User: A phenylalanine, the second of an adjacent pair in a loop, stands out at this site on the PH domain of Src kinase-associated phosphoprotein 1 from Takifugu rubripes. How does this antibody Fv meet it?

Target: NVLKQGYLEKKRKDHSFFGSEWQKRWCVLNNLVFYYFGSDKDKQQKGSFYISDYSVQLVTNLRKDSRKTSCFEFFAPGRRPFQFTAGSPQEAKEWVDQIKIVLR

Starting design: VH: QVQLVQSGAEVKKPGSSVKVSCKASGYTFTKSAISWVRQAPGQGLEYLGIIRPKDGKTNYNEKFKGRVTITADKSTSTAYMELSSLRSEDTAVYYCARGELDSDGYPLGFTVWGQGTMVTVSS VL: DVVMTQSPLSLPVTLGQPASISCRSSQSVVTDEGETLLYWFQQRPGQSPRRLIYKASNRASGVPDRFSGSGSGTDFTLKISRVEAEDVGVYYCMQGGYPEDTFGQGTKLEIK

Predicted structure:
């Protein structure tokens, strides 16, 4: 059951200097699994994770440009974070609020 | 057709500097990176650094930090590599190479190479 | 620094026979999305390098199908199914998964 979907930019864990630090991904929250794809037309996901393994929060320290207030992350001790930039601060809040509702 | 054309061979004395040019054609210069790689006689390939012409940002091999400067001129679609405080061990062929990304932002490697510029450092 | 180690460094091959070149990285070159940032280049005598294989297993345009790349994690192989005279040259692996690209030492392929 898809609860929210849309394009976000996902921060790469590691990358060559030239490669993009933020990559456009079609993101889908389906029950407790967060999926991400290269585009909304792709059949094969790039990856996924269980959101129940994480907390979620808005963050302002991932970018130095005008989009720094549009970011949120999934975090947990001892696990790599998953970090995203939404299209606006309002969209980032909508994602965070929906995820928190599902995690209750 | 995509080309990278480099400036001609140079003979330099120790302690001087050399600046090699790399003129790009056949693609949108600001949508790719230009990397510089050298090859001493009979030796392998050695990365020097890279520039993103879009914003001028660079990354350098730590071995050469302080001696290498890479720049780009968007108006002429030309990248430059300057190596200072030259030594005899800097004698090498210097290549520029185009770095491209796939649609997901991952490197495709060096898809086009310049013809190379021989730099000879001798007293 | 990610160290790329090739073997053998010298590879004499009988014309028409297969050839295999190994490349090992000191750290994984696989991204968190499963992309393998490993590349192979061929440098014929007197020429600039050219790209043969990108992302471990994809042949570049214009590269004959007798060339193939494989491997995962830290261990990679370039294979030539039937060596031809034009394959003489030096082959380099390179990783592109870290801020500084690094090359293997090169493998010189010769016809014996």
């Amino acid at each position: 059951n898809v609860l929210k979907q849309g394009y976000l930019e996902k921060k790469r864990k590691d990358h060559s200097f030239f490669g993009s630090e933020w990559q456009k991904r079609w993101c889908v929250l389906n029950n407790l699994v967060f999926y991400y794809f290269g585009s909304d037309k792709d059949k094969q996901q790039k990856g996924s994770f269980y959101i129940s393994d994480y907390s979620v929060q808005l963050v302002t320290n991932l970018r130095k440009d005008s989009r720094k207030t549009s970011c949120f992350e999934f975090f947990a001790p001892g696990r790599r974070p998953f970090q995203f930039t939404a299209g606006s601060p309002q969209e980032a809040k909508e994602w965070v609020d929906q995820i928190k509702i599902v995690l209750r | 057709q995509v080309q990278l054309v480099q400036s001609g061979a140079e003979v330099k004395k120790p302690g001087s500097s050399v600046k090699v040019s790399c003129k790009a054609s056949g693609y949108t210069f600001t949508k790719s990176a230009i990397s510089w790689v050298r090859q001493a006689p009979g030796q392998g390939l050695e990365y020097l650094g890279i520039i993103r012409p879009k914003d001028g940002k660079t990354n350098y091999n730590e071995k050469f930090k302080g001696r290498v400067t890479i720049t780009a001129d968007k108006s002429t679609s030309t990248a430059y590599m300057e190596l200072s405080s030259l030594r005899s061990e800097d004698t090498a062929v210097y290549y520029c190479a185009r770095g491209e990304l796939d649609s997901d932002g991952y490197p495709l490697g060096f898809t086009v190479w310049g013809q190379g510029t021989m730099v000879t450092v001798s007293s | 620094d990610v160290v790329m180690t090739q073997s053998p460094l010298s590879l004499p091959v009988t014309l028409g026979q297969p050839a295999s070149i190994s490349c090992r990285s000191s750290q994984s070159v696989v991204t968190d999305e499963g992309e393998t940032l490993l590349y192979w280049f061929q440098q014929r005598p007197g020429q600039s390098p050219r790209r043969l294989i990108y992302k471990a297993s994809n042949r570049a345009s214009g590269v004959p199908d007798r060339f193939s790349g494989s491997g995962s994690g830290t261990d990679f192989t370039l294979k030539i199914s039937r060596v031809e005279a034009e394959d003489v040259g030096v082959y380099y692996c390179m990783q592109g998964g870290y801020p500084e690209d690094t090359f293997g030492q090169g493998t010189k392929l010769e016809i014996k």

Reply: Every structure here, and every gain, loss or lack of change, is a computed estimate rather than a measurement. Numbering is sequential along each chain; binder residues are marked VH or VL, and unmarked residues are the target's.

That phenylalanine, F18, rests against VH A33, VH I50 and VH L101, while F17 meets CDR-H2. On the strands, VL E33 forms salt bridges with K10 and R25, and VH D104 with R25 and K46.

User: What happens in the first round, with VH A33Y, VH L101S and VH Y106Q?

Reply: Predicted affinity falls, and the starting design remains the current lead. Originally, VH A33 touches F18, VH L101 covers F18 and G19, and VH Y106 lies against R12 and Q23. The variant cannot be placed reliably, so crowding and lost nonpolar contact are only possible explanations.

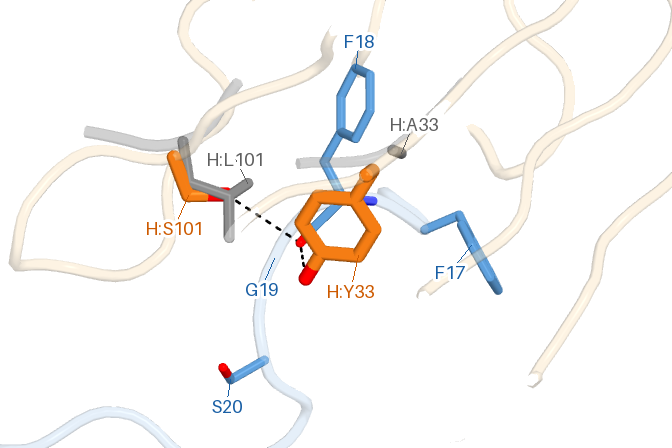
VH A33Y and VH L101S are shown near F17, F18, G19 and S20, with old side chains gray, new ones orange and target residues blue. In every panel, a dashed line is a polar contact in that particular model; the text goes by what most predictions agree on, which may be fewer bonds.

User: What about VL G97A?

Reply: The predicted effect is neutral, so it is not kept. Glycine grazes D14, H15 and S16; alanine makes a backbone-to-backbone hydrogen bond with S16. VL T31 gains D14 while VH Y106 loses R12, perhaps an even trade.

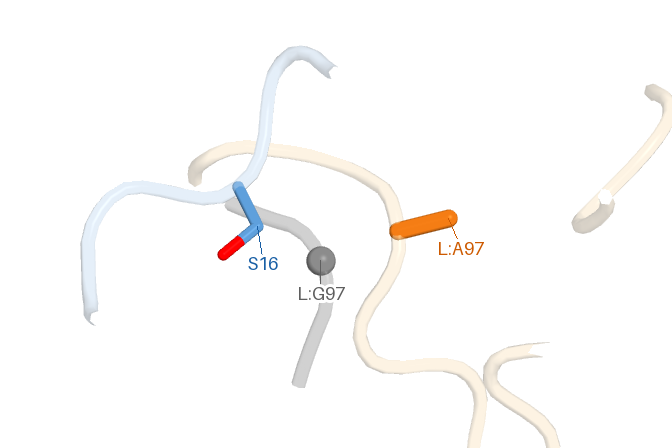
VL G97A is shown beside S16.

User: And VL P99Y?

Reply: Predicted affinity falls, and proline stays. It only skims the target loop from CDR-L3, whereas tyrosine presses against S16, F17 and F18. The binder shifts, separating VH A33 from F18, and VH I50 and VH R52 from F17. Accommodating the ring may cost more than it contributes.

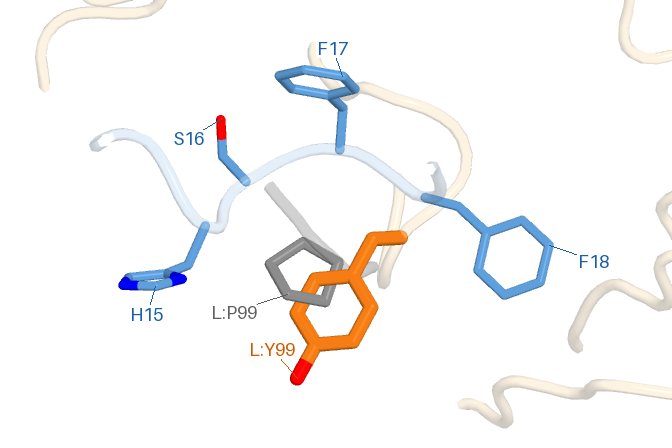
VL P99Y is shown with H15 through F18, the old binder overlaid on the new pose.

User: How do VH R52Q, VH L101Q and VL E33T fare?

Reply: Their predicted effect is negative, so none is kept. They replace side chains touching F17, F18 and the basic strands, respectively. No dependable structure emerges, but threonine cannot reproduce glutamate's salt bridges to K10 and R25, one plausible cost among several.

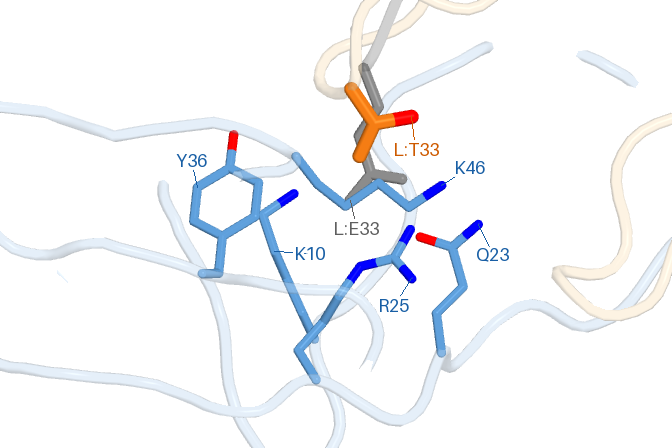
VL E33T is shown with K10, Q23, R25, Y36 and K46.

User: What does VH T58F do?

Reply: Predicted affinity holds about steady, and the current lead stands. Both side chains merely brush F17 from CDR-H2, so the added ring apparently finds little to grip.

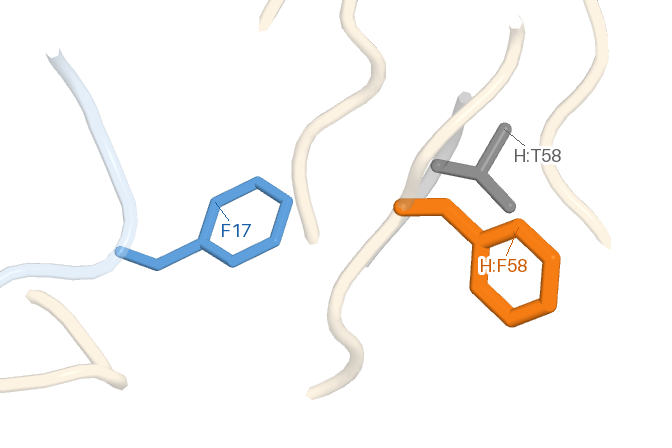
VH T58F is shown near F17.

User: And VH F110E?

Reply: Predicted affinity falls sharply, and the substitution is dropped. This CDR-H3 phenylalanine has no consistent target contact in the current lead, and the variant's placement is uncertain, so contacts do not explain the result. A charge here might disturb the antibody's own hydrophobic packing.

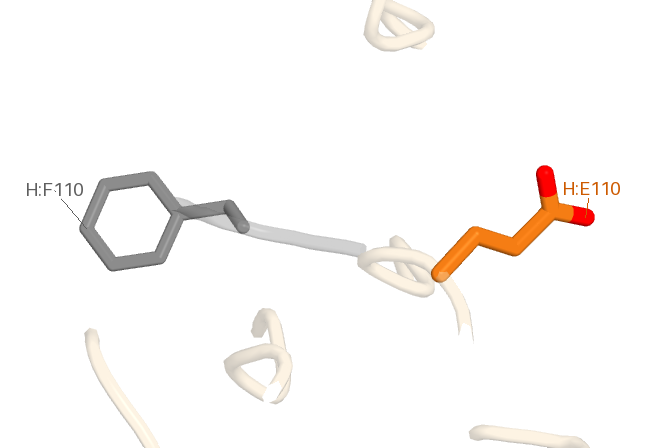
VH F110E is overlaid on the earlier pose, with no target residue close enough to draw.

User: What comes of pairing VH N59P with VL G97A?

Reply: Predicted affinity rises, and both enter the current lead. Proline touches F17 as asparagine did, while alanine grazes H15 and S16. Elsewhere, F18 exchanges VH A33 and VH L101 for framework residue VH Y47, and VH K57 gains a salt bridge to E21. Since VL G97A alone is neutral, the benefit probably involves proline's rigid backbone, by itself or together with alanine.

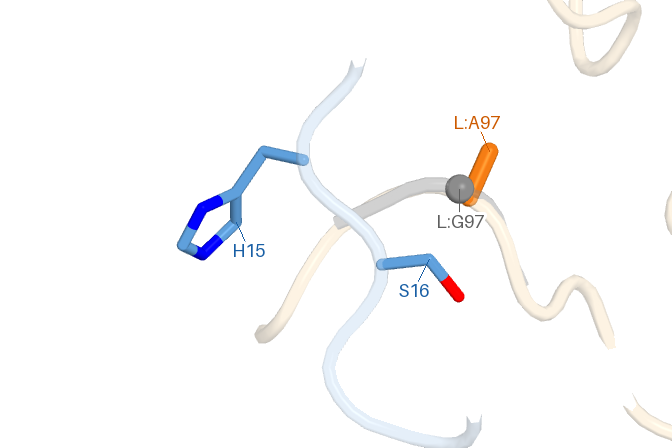
VL G97A is shown beside H15 and S16.

User: What about VL E33Y with VL G96Y?

Reply: The predicted effect is strongly negative; neither is kept. VL E33Y removes the charge that pairs with K10 and R25, while VL G96Y adds a ring where the backbone hydrogen-bonds to S16. Either could hurt, and there is no trustworthy model of the complex to distinguish them.

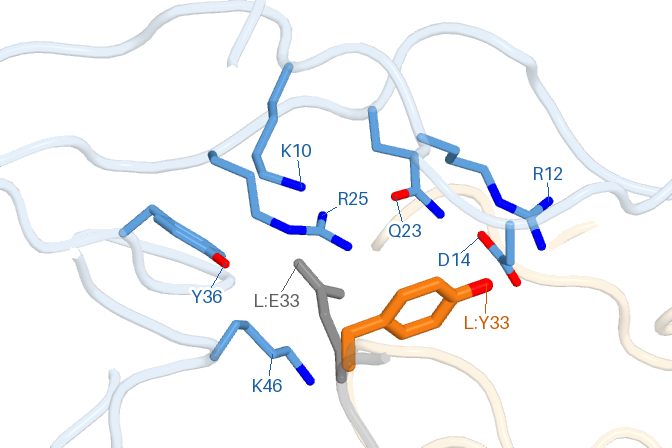
VL E33Y is overlaid on the earlier pose near K10, R25, Y36 and K46.

User: How does the round with VH S103K, VL G96T and VL P99I go?

Reply: Predicted affinity rises, and all three carry forward. VH K103 forms a salt bridge with D42, where serine had no lasting partner. VL T96 keeps the S16 hydrogen bond and adds contact with F18. VL I99 trades proline's F17 contact for packing and a backbone hydrogen bond with H15. Each looks useful, but their contributions cannot be separated.

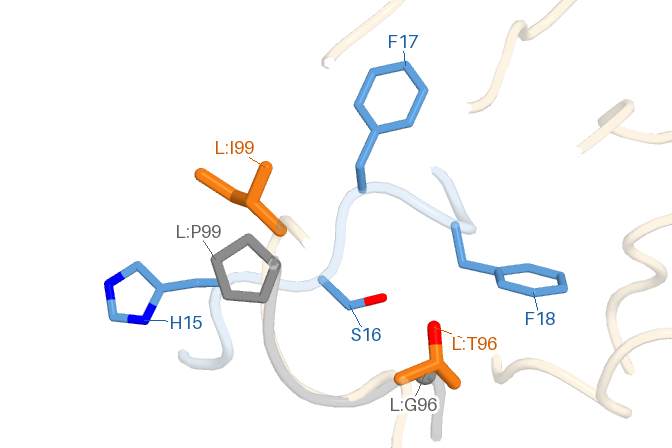
VL P99I and VL G96T are shown with H15 through F18.

User: And VH R52F, VH T58I and VL T31V?

Reply: A large fall in predicted affinity leaves the current lead unchanged. There, VH R52 lies against F17 and hydrogen-bonds to the backbone of F17 and G19, VH T58 skims F17, and VL T31 touches D14. The variant's pose is unresolved, but phenylalanine's side chain cannot donate arginine's hydrogen bonds, which may contribute.

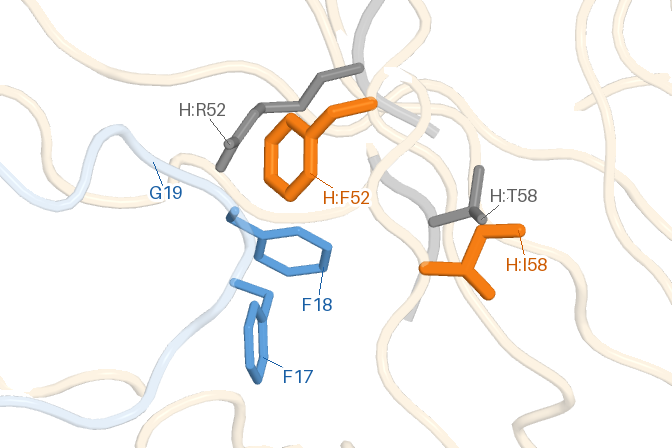
VH R52F and VH T58I are shown near F17, F18 and G19.

User: What happens with VH A33I and VH R52T?

Reply: Predicted affinity falls steeply, so both are discarded. Isoleucine reaches F18 better than alanine, but threonine loses arginine's hold on F17 and G19, and VH K57 also leaves F17. Extra hydrophobic contact seems insufficient to offset this, though neither substitution is isolated.

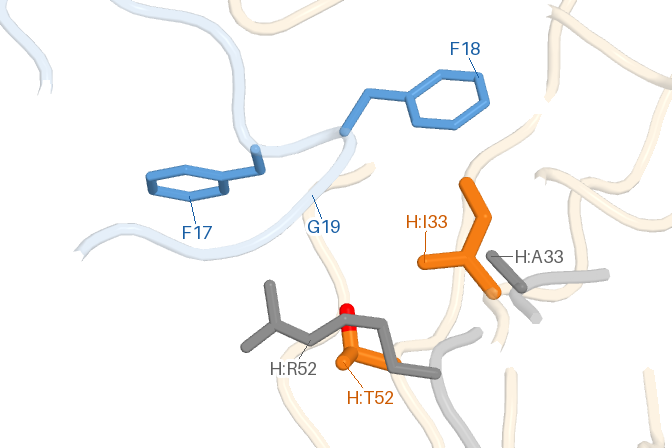
VH R52T and VH A33I are shown near F17, F18 and G19.

User: What does VL D101A do?

Reply: Its predicted effect is positive, and it joins the current lead. Aspartate hardly reaches F18 from CDR-L3, whereas alanine settles against it. Removing a carboxylate beside an aromatic ring plausibly avoids the cost of burying charge. VH Y47 regains F18 and VH Y106 regains R12, although other contacts with the phenylalanines disappear.

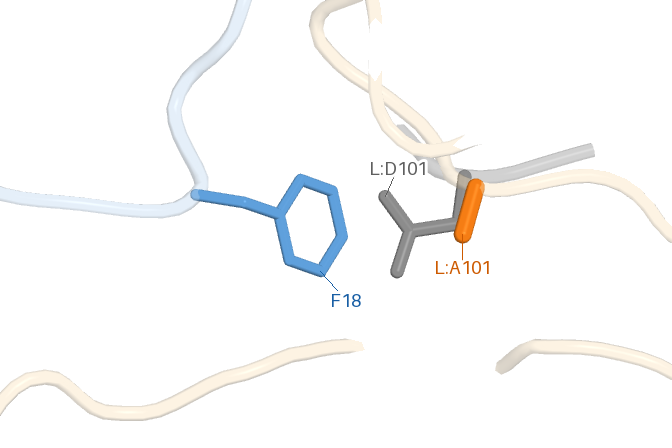
VL D101A is shown beside F18.

User: How about VL D32E with VL T96L?

Reply: Predicted affinity is essentially unchanged, and neither is adopted. VL D32 sits near the similarly charged D14; glutamate instead touches K13, but neighbouring VL E33 loses its K10 salt bridge. These may cancel, while leucine preserves threonine's contacts with S16 and F18.

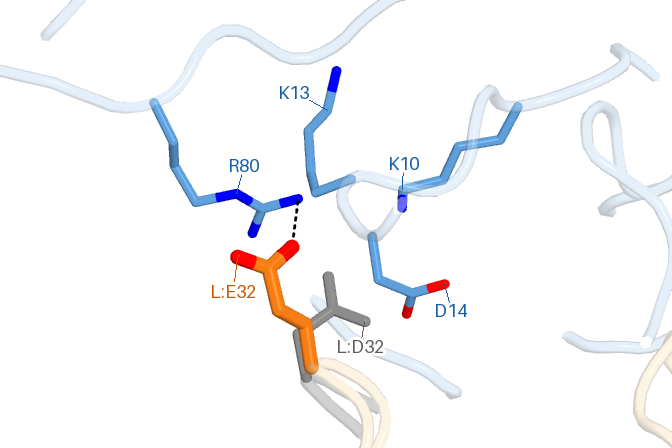
VL D32E is shown with K10, K13, D14 and R80.

User: And VH Y106A, VH P107K and VL A97L?

Reply: Together they have a strongly negative predicted effect and are dropped. In the current lead, VH Y106 lies against R12 and Q23, VH P107 meets F18, and VL A97 bonds to the S16 backbone. Without a reliable new structure, lost packing, charge near F18 and crowding all remain possible causes.

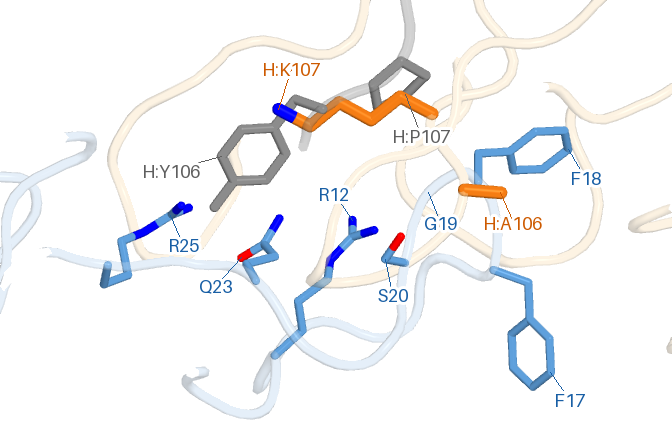
VH Y106A and VH P107K are overlaid on the earlier pose near R12, F18 and Q23.

User: What about VH S35D with VL T96S?

Reply: Predicted affinity falls markedly, and the current lead stays. VL S96 retains the S16 and F18 contacts, and VH position 35 grazes F18 with either side chain. Those contacts explain little. A new charge near the ring may be costly, as may the hydrogen bonds CDR-H3 loses to Q23 and R25.

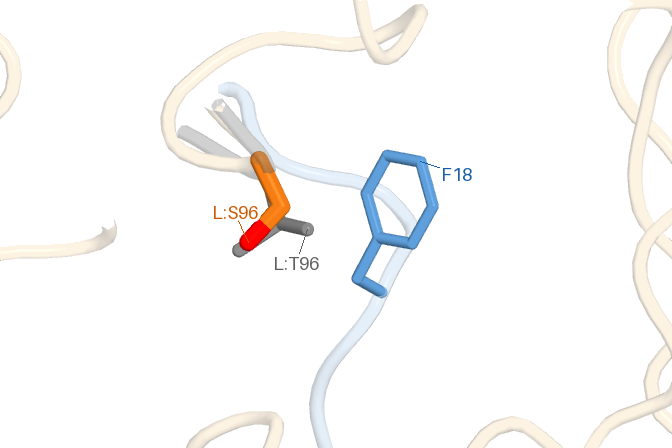
VL T96S is shown beside F18.

User: Which design comes out best overall?

Reply: The one carrying VH N59P, VH S103K, VL G96T, VL G97A, VL P99I and VL D101A. Its predicted affinity is far above the starting design's, and its interface is modelled with confidence.

Final design: VH: QVQLVQSGAEVKKPGSSVKVSCKASGYTFTKSAISWVRQAPGQGLEYLGIIRPKDGKTPYNEKFKGRVTITADKSTSTAYMELSSLRSEDTAVYYCARGELDKDGYPLGFTVWGQGTMVTVSS VL: DVVMTQSPLSLPVTLGQPASISCRSSQSVVTDEGETLLYWFQQRPGQSPRRLIYKASNRASGVPDRFSGSGSGTDFTLKISRVEAEDVGVYYCMQTAYIEATFGQGTKLEIK

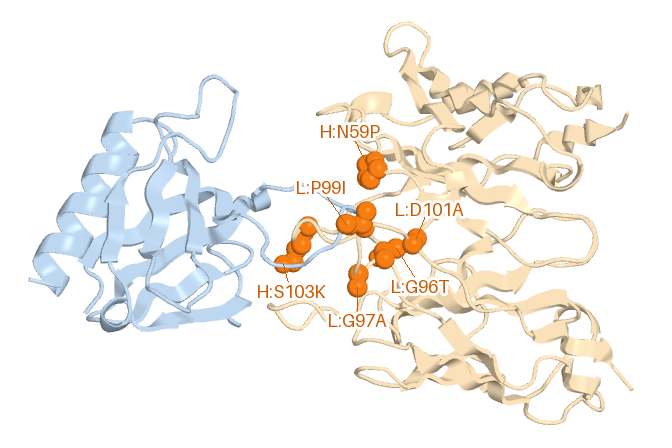
The final complex is shown with the target pale blue, the binder pale orange and the substituted side chains as orange spheres.

User: What does this target want from a binder?

Reply: The predictions favor uncharged, largely nonpolar surroundings for F18, supplied by VH Y47, VH I50, VH P107, VH F110, VL T96 and VL A101. Only the last is an improvement isolated by a single substitution. VH P59 and VL I99 cover F17.

They also favor hydrogen bonds along that loop: a long donor at VH R52, and CDR-L3 backbone bonds to H15 and S16. Beyond it, acidic VL E33 meets K10 and R25, VH D104 meets K46, basic VH K103 meets D42, and aromatic VH Y106 lies against R12 and Q23. Support for these comes from modelled contacts and grouped substitutions.

The predictions argue against charge near F18, tyrosine at VL position 99, and combinations that remove VH R52, VH Y106 or VL E33.